# Substitutions in a minibinder against ZapA

The target is the cell division protein ZapA from Alphaproteobacteria.

Target sequence: MPEISVHINGRKYPITCEEGEAEHIIRLGRHIDKRVKDLVQNVGQIGEAHLLAMTSLVMADELSEANDRARIAGDEAVNAVAEGVVERLDRAAVAIKGVASQLESDQIGLGAASPRE

Starting minibinder sequence: QSRALRRLRRMMRAFMWYLKAAREAKKSGDDDFLSDEEIEEMKEAFERFKRKFRRKGPTEEDEEELEEAEEILEEL

The predicted pose of the binder on its target:
Amino acid sequence: MPEISVHINGRKYPITCEEGEAEHIIRLGRHIDKRVKDLVQNVGQIGEAHLLAMTSLVMADELSEANDRARIAGDEAVNAVAEGVVERLDRAAVAIKGVASQLESDQIGLGAASPRE
Amino acid sequence: QSRALRRLRRMMRAFMWYLKAAREAKKSGDDDFLSDEEIEEMKEAFERFKRKFRRKGPTEEDEEELEEAEEILEEL
């Protein structure tokens, strides 16, 4: 199994991974390192554990916000579909009412006038 | 503007979580969360952060959070 090194804030972390995972894990490590460097640029070097904990909190908060946006977008899509269904049902009800009225005006030569509202 | 401020607000939220945790730990006598030296490091880090944040044009709400953080730091 391949072993790669991820560098975060100047420290090397060896990681054993499955074939085909190495490139992905390297990209994740670079992303984390970039976020740590961004934090250090704004707060300076602090204890490594706290630096990583704060970076993890920032990244988790971003993920939480992204998940919330995805859920809200999904709810809006469902609501839009539901509104479209209500509009179609309303138009159908109006059309049915119009047909029933026309049949009644024709003096119904018909027992087929069975309006459903 | 908005992207930079959004990043800073997220960092501010992480600072606030740490500061509130430190205050609660002090009240309960738990000295394992942040040592006195780590608290001083956090004070210095917050001063650096505050200067950077203020250069980016914080809103009144952002300034209120900065002031709240300063108040917690005074308690530590």
């Amino acid at each position: 199994m391949p072993e790669i090194s991820v560098h975060i804030n100047g420290r090397k972390y060896p990681i054993t991974c499955e074939e085909g995972e190495a490139e992905h894990i390297i990209r994740l490590g670079r992303h984390i390192d970039k976020r740590v460097k961004d934090l250090v640029q704004n707060v300076g070097q602090i204890g490594e554990a706290h630096l990583l904990a704060m970076t993890s909190l920032v990244m988790a908060d971003e993920l939480s916000e992204a998940n919330d946006r995805a859920r809200i977008a999904g709810d809006e899509a469902v609501n839009a579909v539901a509104e479209g269904v209500v509009e179609r049902l309303d138009r159908a009800a109006v059309a049915i009412k119009g047909v029933a009225s026309q049949l009644e005006s024709d003096q119904i030569g018909l027992g087929a006038a069975s309006p459903r509202e | 503007q908005s992207r930079a401020l959004r990043r800073l607000r997220r960092m501010m939220r992480a600072f606030m979580w740490y500061l509130k945790a430190a205050r609660e730990a002090k009240k309960s006598g738990d000295d394992d969360f942040l040592s006195d030296e780590e608290i001083e490091e956090m004070k210095e880090a917050f001063e650096r952060f505050k200067r950077k944040f203020r250069r980016k044009g914080p809103t009144e709400e952002d300034e209120e959070e900065l002031e709240e953080a300063e108040e917690i730091l005074e308690e530590l």

All structures and binding effects described here are inferred by computation, not observed in experiments.

Variant 1. R10Q and R13Q replace two arginines on the binder's first helix. R10 packs against target V58 and forms salt bridges with D61, E62 and E65, while R13 pairs with D61. The variant is predicted to fall far short of the starting design, which remains the current lead. No reliable pose emerges, probably because neutral glutamines cannot offset this cluster of negative charge.

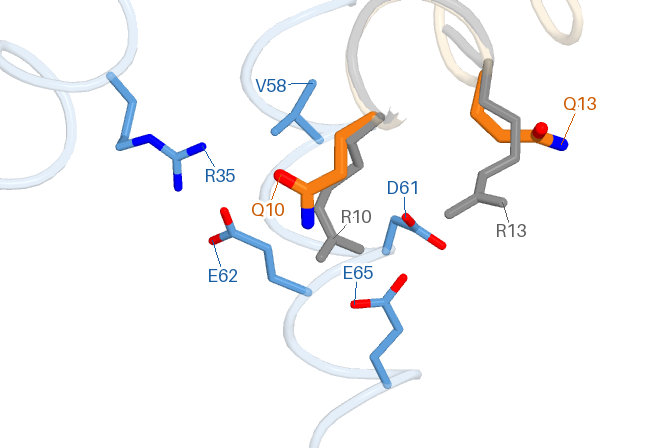
R10Q and R13Q beside target R35, V58, D61, E62 and E65, with old side chains gray, new ones orange and target residues blue. These views use one predicted model apiece and draw its polar contacts as dashes; some don't hold up in repeat predictions, and the text doesn't count them.

Variant 2. R10K changes the arginine at the acidic patch, and F49R replaces a phenylalanine resting on target V43. Predicted affinity worsens sharply, and the model cannot place the binder with confidence. Lysine keeps the charge but lacks arginine's broad hydrogen-bonding head, while R49 puts charge where a nonpolar contact was. Either could be responsible.

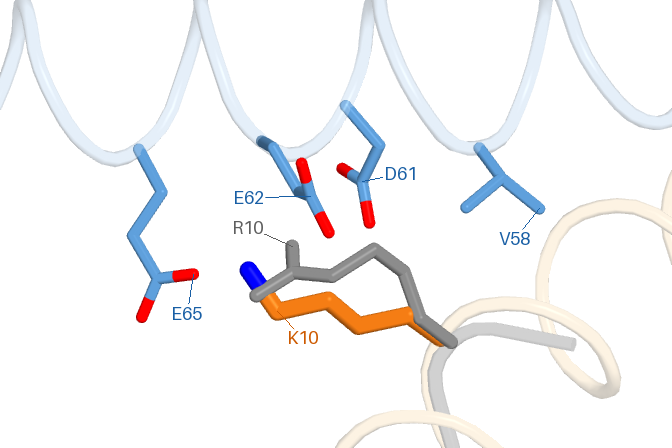
R10K, laid onto the earlier design's pose, near target V58, D61, E62 and E65.

Variant 3. A45L enlarges an alanine on the binder's second helix that sits against target V43. Once it is in the sequence, affinity is expected to be much lower. The pose becomes uncertain, suggesting that this spot has too little room for leucine.

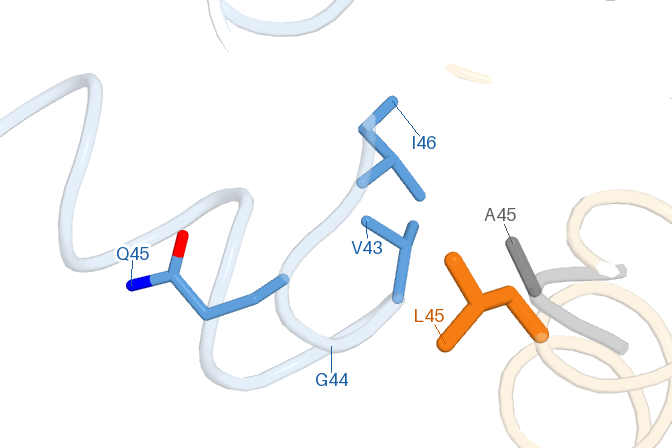
A45L, laid onto the earlier design's pose, near target V43, G44, Q45 and I46.

Variant 4. F49Y adds a hydroxyl to the ring that contacts target V43, at a position whose backbone hydrogen-bonds to N42. Modelled binding comes out weaker than for the current lead. No dependable pose shows why, but a polar group may be unwelcome beside the valine.

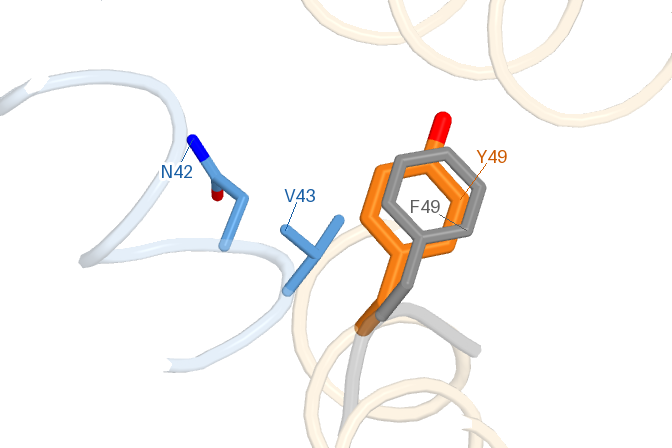
F49Y beside target N42 and V43.

Variant 5. F15G removes a ring lying against target V43 and M54. The substitution is predicted neither to help nor to hurt binding appreciably, and the lead is unchanged. Glycine only grazes M54, so the ring seems to contribute less than its contacts suggest.

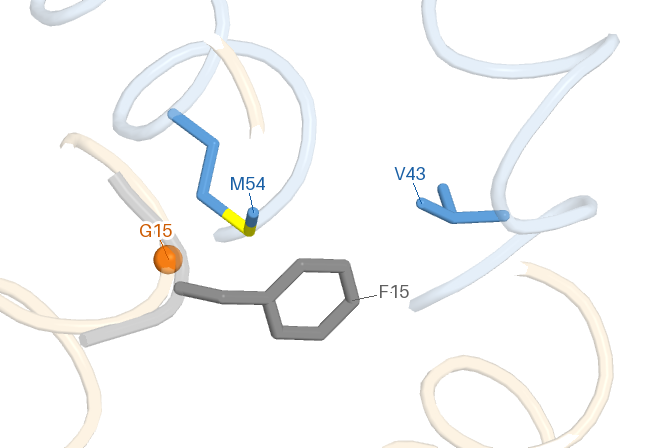
F15G beside target V43 and M54.

Variant 6. Y18H changes a tyrosine that hydrogen-bonds to target H50 and packs on H50 and M54, and L34M changes a loop leucine that also touches H50. By prediction, the variant binds more tightly, and it becomes the current lead. Both new residues keep the old contacts, and binder M42 now meets target I46. The fit around H50 may be closer, though neither substitution can be credited separately.

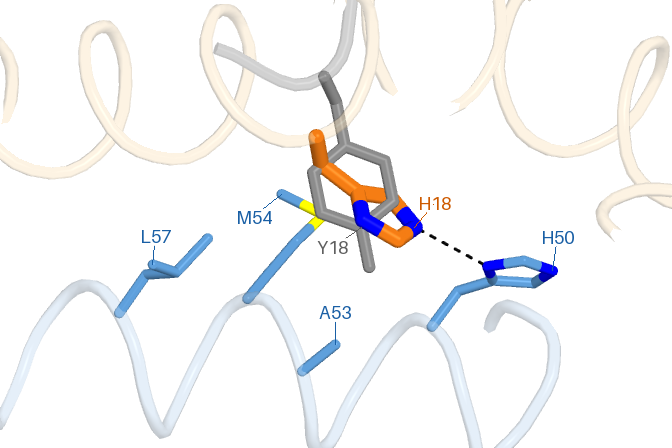
Y18H beside target H50, A53, M54 and L57.

Variant 7. R13L replaces the arginine paired with target D61. In the model, this variant underperforms the current lead. Leucine hardly reaches D61, and binder R10 loses a hydrogen bond to that residue's backbone. Binder A14 gains packing on target L57, but this apparently cannot repay the lost salt bridge.

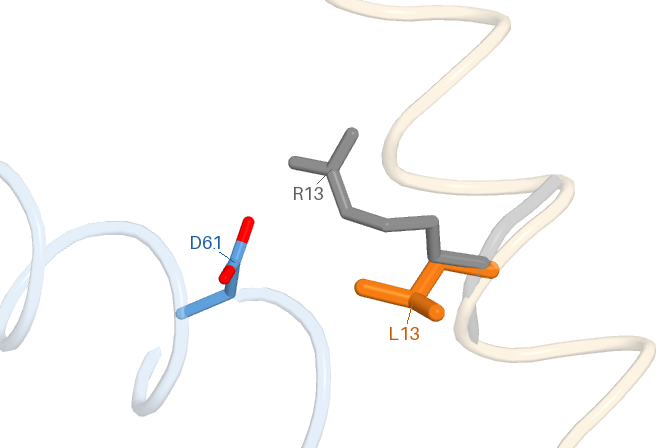
R13L beside target D61.

Variant 8. A14V enlarges an alanine in light contact with target M54, L57 and V58. Computed affinity worsens. Valine packs against these residues, but binder R10 loses its hydrogen bond to the D61 backbone, and binder M42 leaves target I46 and H50. The added bulk probably shifts the binder, so a local gain costs contacts elsewhere.

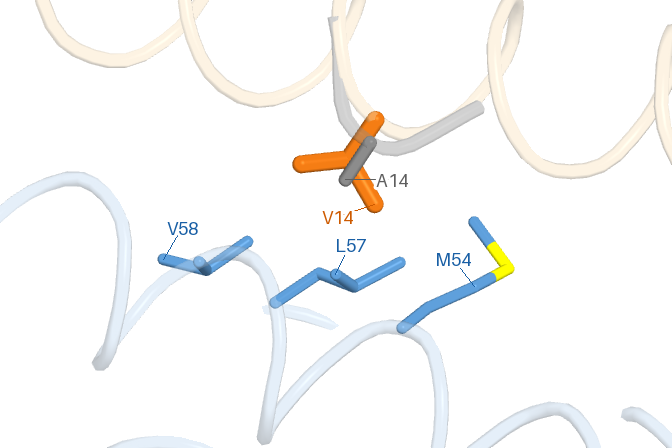
A14V beside target M54, L57 and V58.

Variant 9. R48V replaces an arginine that lies on target V43 and hydrogen-bonds to its backbone, while F49Y again alters the ring touching V43. With both in the sequence, affinity is expected to be far lower, and no trustworthy pose is found. F49Y is already unfavorable alone, and valine's inability to make a side-chain hydrogen bond may add to the damage.

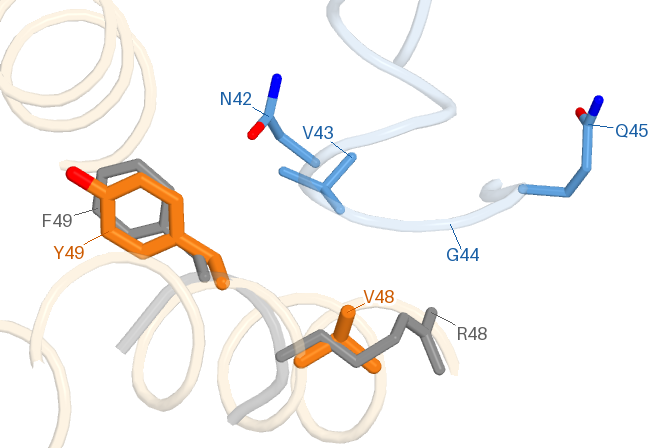
R48V and F49Y beside target N42, V43, G44 and Q45.

Variant 10. R10Y and R13F put aromatic rings in place of the arginines facing target D61, E62 and E65. Predicted binding comes out much weaker than for the current lead, with no settled pose. Together with variant 1, this suggests that neither polar nor aromatic side chains can replace positive charge here.

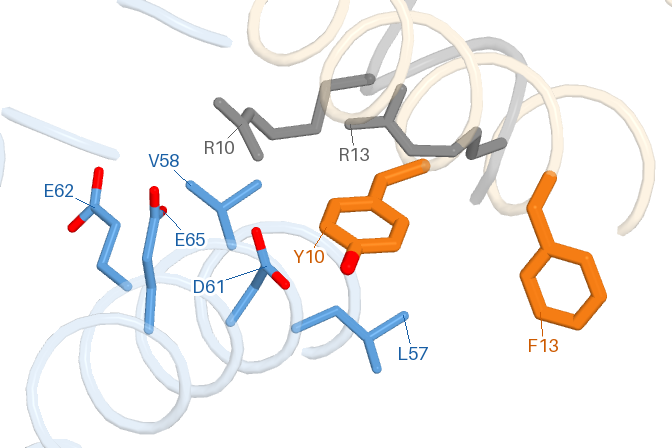
R10Y and R13F beside target L57, V58, D61, E62 and E65.

Variant 11. R10N shortens and neutralizes the arginine at the acidic patch, and E41D shortens a binder glutamate that hydrogen-bonds to the backbone of target G47. The pair is computed to hurt binding badly. N10 keeps only a hydrogen bond to target E62, and D41 just brushes I46. Binder R13 picks up target E65, while binder R48 gains contact with N42 but loses its bond to the V43 backbone. Both new side chains seem too short for the original partners.

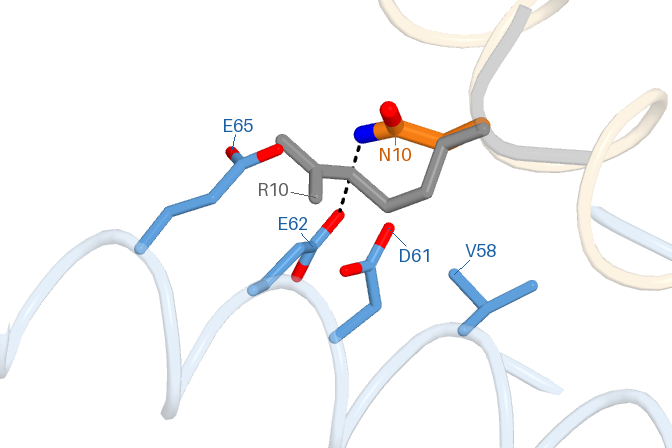
R10N beside target V58, D61, E62 and E65.

Variant 12. R10Y again replaces the arginine at the acidic patch, now with M11K at a methionine contacting target D38, L39 and N42. This variant is expected to bind far less tightly than the current lead, and its placement is unresolved. Losing R10's salt bridges could be explanation enough, so little can be concluded about K11.

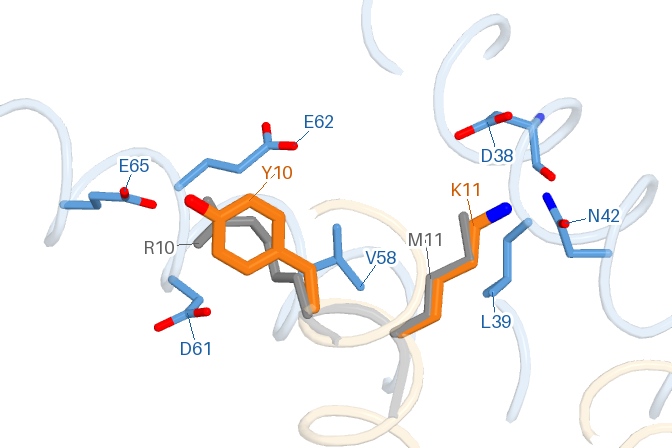
R10Y and M11K, laid onto the earlier design's pose, near target D38, L39, N42, V58, D61, E62 and E65.

Variant 13. R13W replaces the arginine paired with target D61, and R48S replaces the one bonded to the V43 backbone. The prediction puts the variant far behind the current lead. Tryptophan lies against target L57 and D61, serine scarcely reaches N42, and binder R10 loses its bond to the D61 backbone. The new packing appears to be a poor trade for the lost polar interactions.

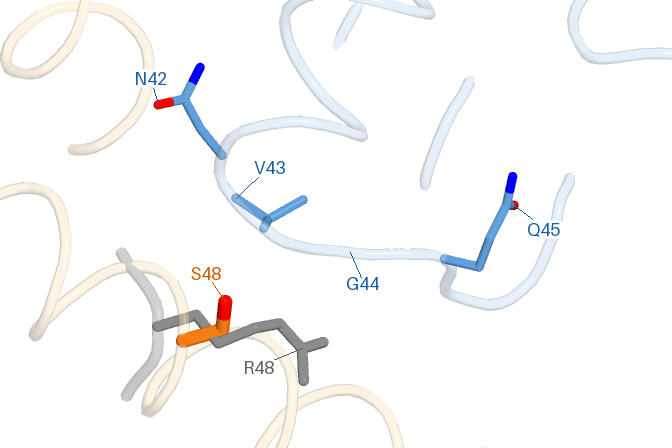
R48S beside target N42, V43, G44 and Q45.

Variant 14. M12L changes a first-helix methionine that has no lasting contact with the target. Predicted affinity improves, and the variant becomes the current lead. Leucine makes no stable contact either, and binder R48 loses its packing on target V43, so the contacts do not explain the gain. An effect on the binder's own fold is possible.

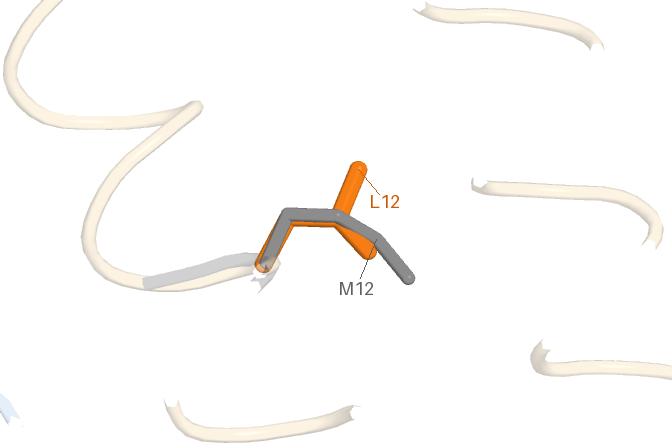
M12L, with no target residue close enough to be drawn.

Variant 15. R7M removes a salt bridge with target D38, and M11Q replaces the methionine contacting D38, L39 and N42. With these in the sequence, affinity is expected to be higher, and both are carried forward. M7 lightly touches target R35, V58 and E62, while Q11 keeps the L39 contact and hydrogen-bonds to N42. Binder E41, R48 and F49 gain packing on target I46, V43 and N42, respectively. Glutamine's amide may suit the asparagine, and losing R7 may ease repulsion from R35, but the effects cannot be separated.

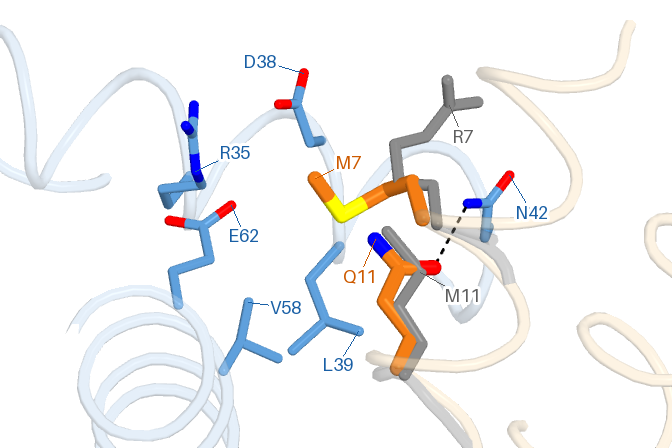
M11Q and R7M beside target R35, D38, L39, N42, V58 and E62.

Variant 16. L8N changes a leucine that grazes target N42, and H18Q replaces the histidine that bonds to H50 and packs on H50 and M54. Modelled binding comes out far weaker than for the current lead. N8 gains a hydrogen bond to N42, but Q18 retains only M54. Binder E38 loses its bond to H50, and binder M42 loses H50 and I46. A ring at position 18 may organize this region, although L8N could share the blame.

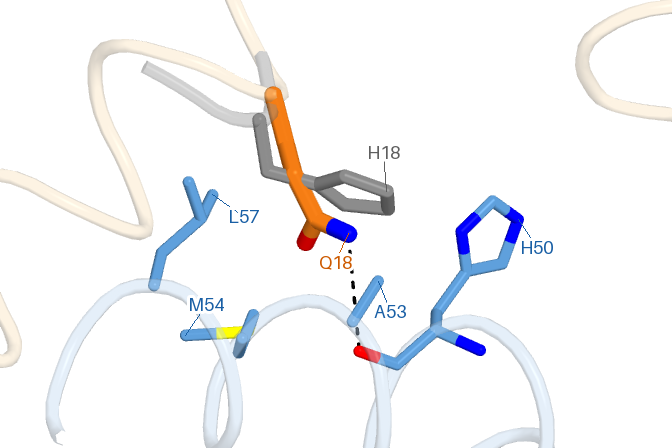
H18Q beside target H50, A53, M54 and L57.

Variant 17. S35T adds a methyl group to a binder loop serine with no persistent target contact. It is predicted to make little difference to binding and is not kept. Threonine also stays clear of the target, which probably accounts for the tolerance.

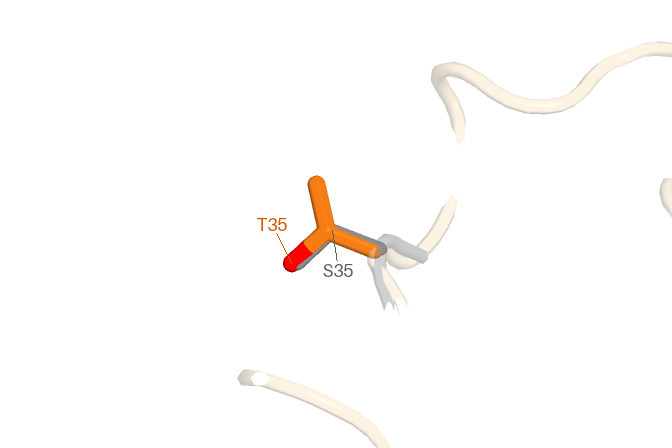
S35T, with no target residue close enough to be drawn.

Variant 18. K27R and E74D change residues on the binder's first and third helices, neither in steady contact with the target. The variant is expected to bind about as tightly as the current lead, which stays in place. Both substitutions preserve charge and add no contact, so little effect is plausible.

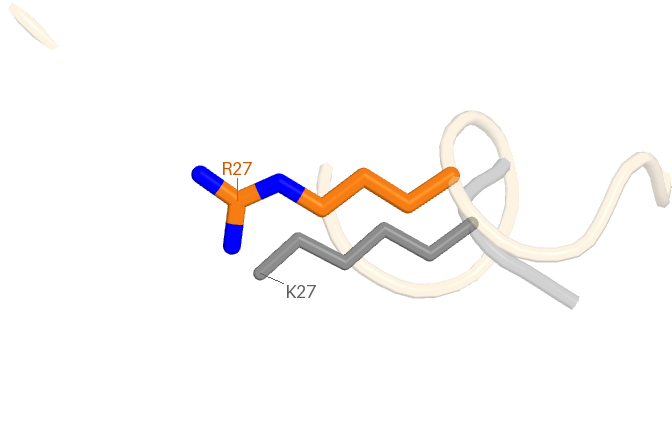
K27R, with no target residue close enough to be drawn.

Variant 19. F15Y adds a hydroxyl to the ring on target V43 and M54, and K52E reverses the charge of a lysine bonded to the backbone of target Q41. In the model, the variant greatly underperforms the current lead. Y15 keeps its contacts, but E52 only skims N42. Binder E41 and R48 lose their bonds to the target backbone, and binder M42 leaves H50. Glutamate cannot donate lysine's hydrogen bond, making K52E a likely cause, though the hydroxyl may also interfere.

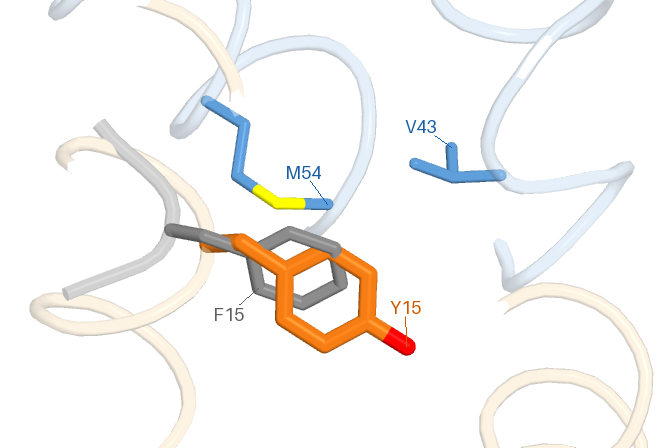
F15Y beside target V43 and M54.

The best design overall is variant 15, carrying R7M, M11Q, M12L, Y18H and L34M. It has a confidently modelled interface and is predicted to bind far better than the starting design.

Final sequence: QSRALRMLRRQLRAFMWHLKAAREAKKSGDDDFMSDEEIEEMKEAFERFKRKFRRKGPTEEDEEELEEAEEILEEL

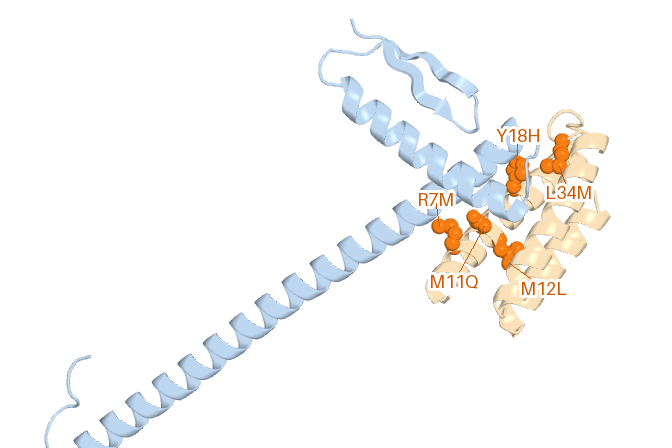
The final complex, with the target pale blue, the binder pale orange and side chains that differ from the start as orange spheres.

Against ZapA, the predictions favor arginines at binder positions 10 and 13, facing the acidic patch of D61, E62 and E65. Every variant that replaces either fares worse, although only R13 is tested alone. Around target H50, they favor a hydrogen-bonding ring at position 18, with histidine and M34 the best pairing tried, supported by binder E38 and M42. Near target L39 and N42, they favor Q11 together with M7. Leucine is preferred at position 12 for reasons the interface does not reveal.

Along the target stretch from Q41 to G47, the predictions favor keeping phenylalanine at binder position 49 and the long side chains of E41, R48 and K52, which reach the target backbone. The evidence for those last three comes only from paired substitutions. Binder positions 14 and 45 do best as small alanines, whereas the ring at position 15 appears dispensable. The changes to avoid are removing positive charge opposite the acidic patch, adding bulk at the alanines, making position 49 polar, and giving up hydrogen bonds to H50 or the target backbone.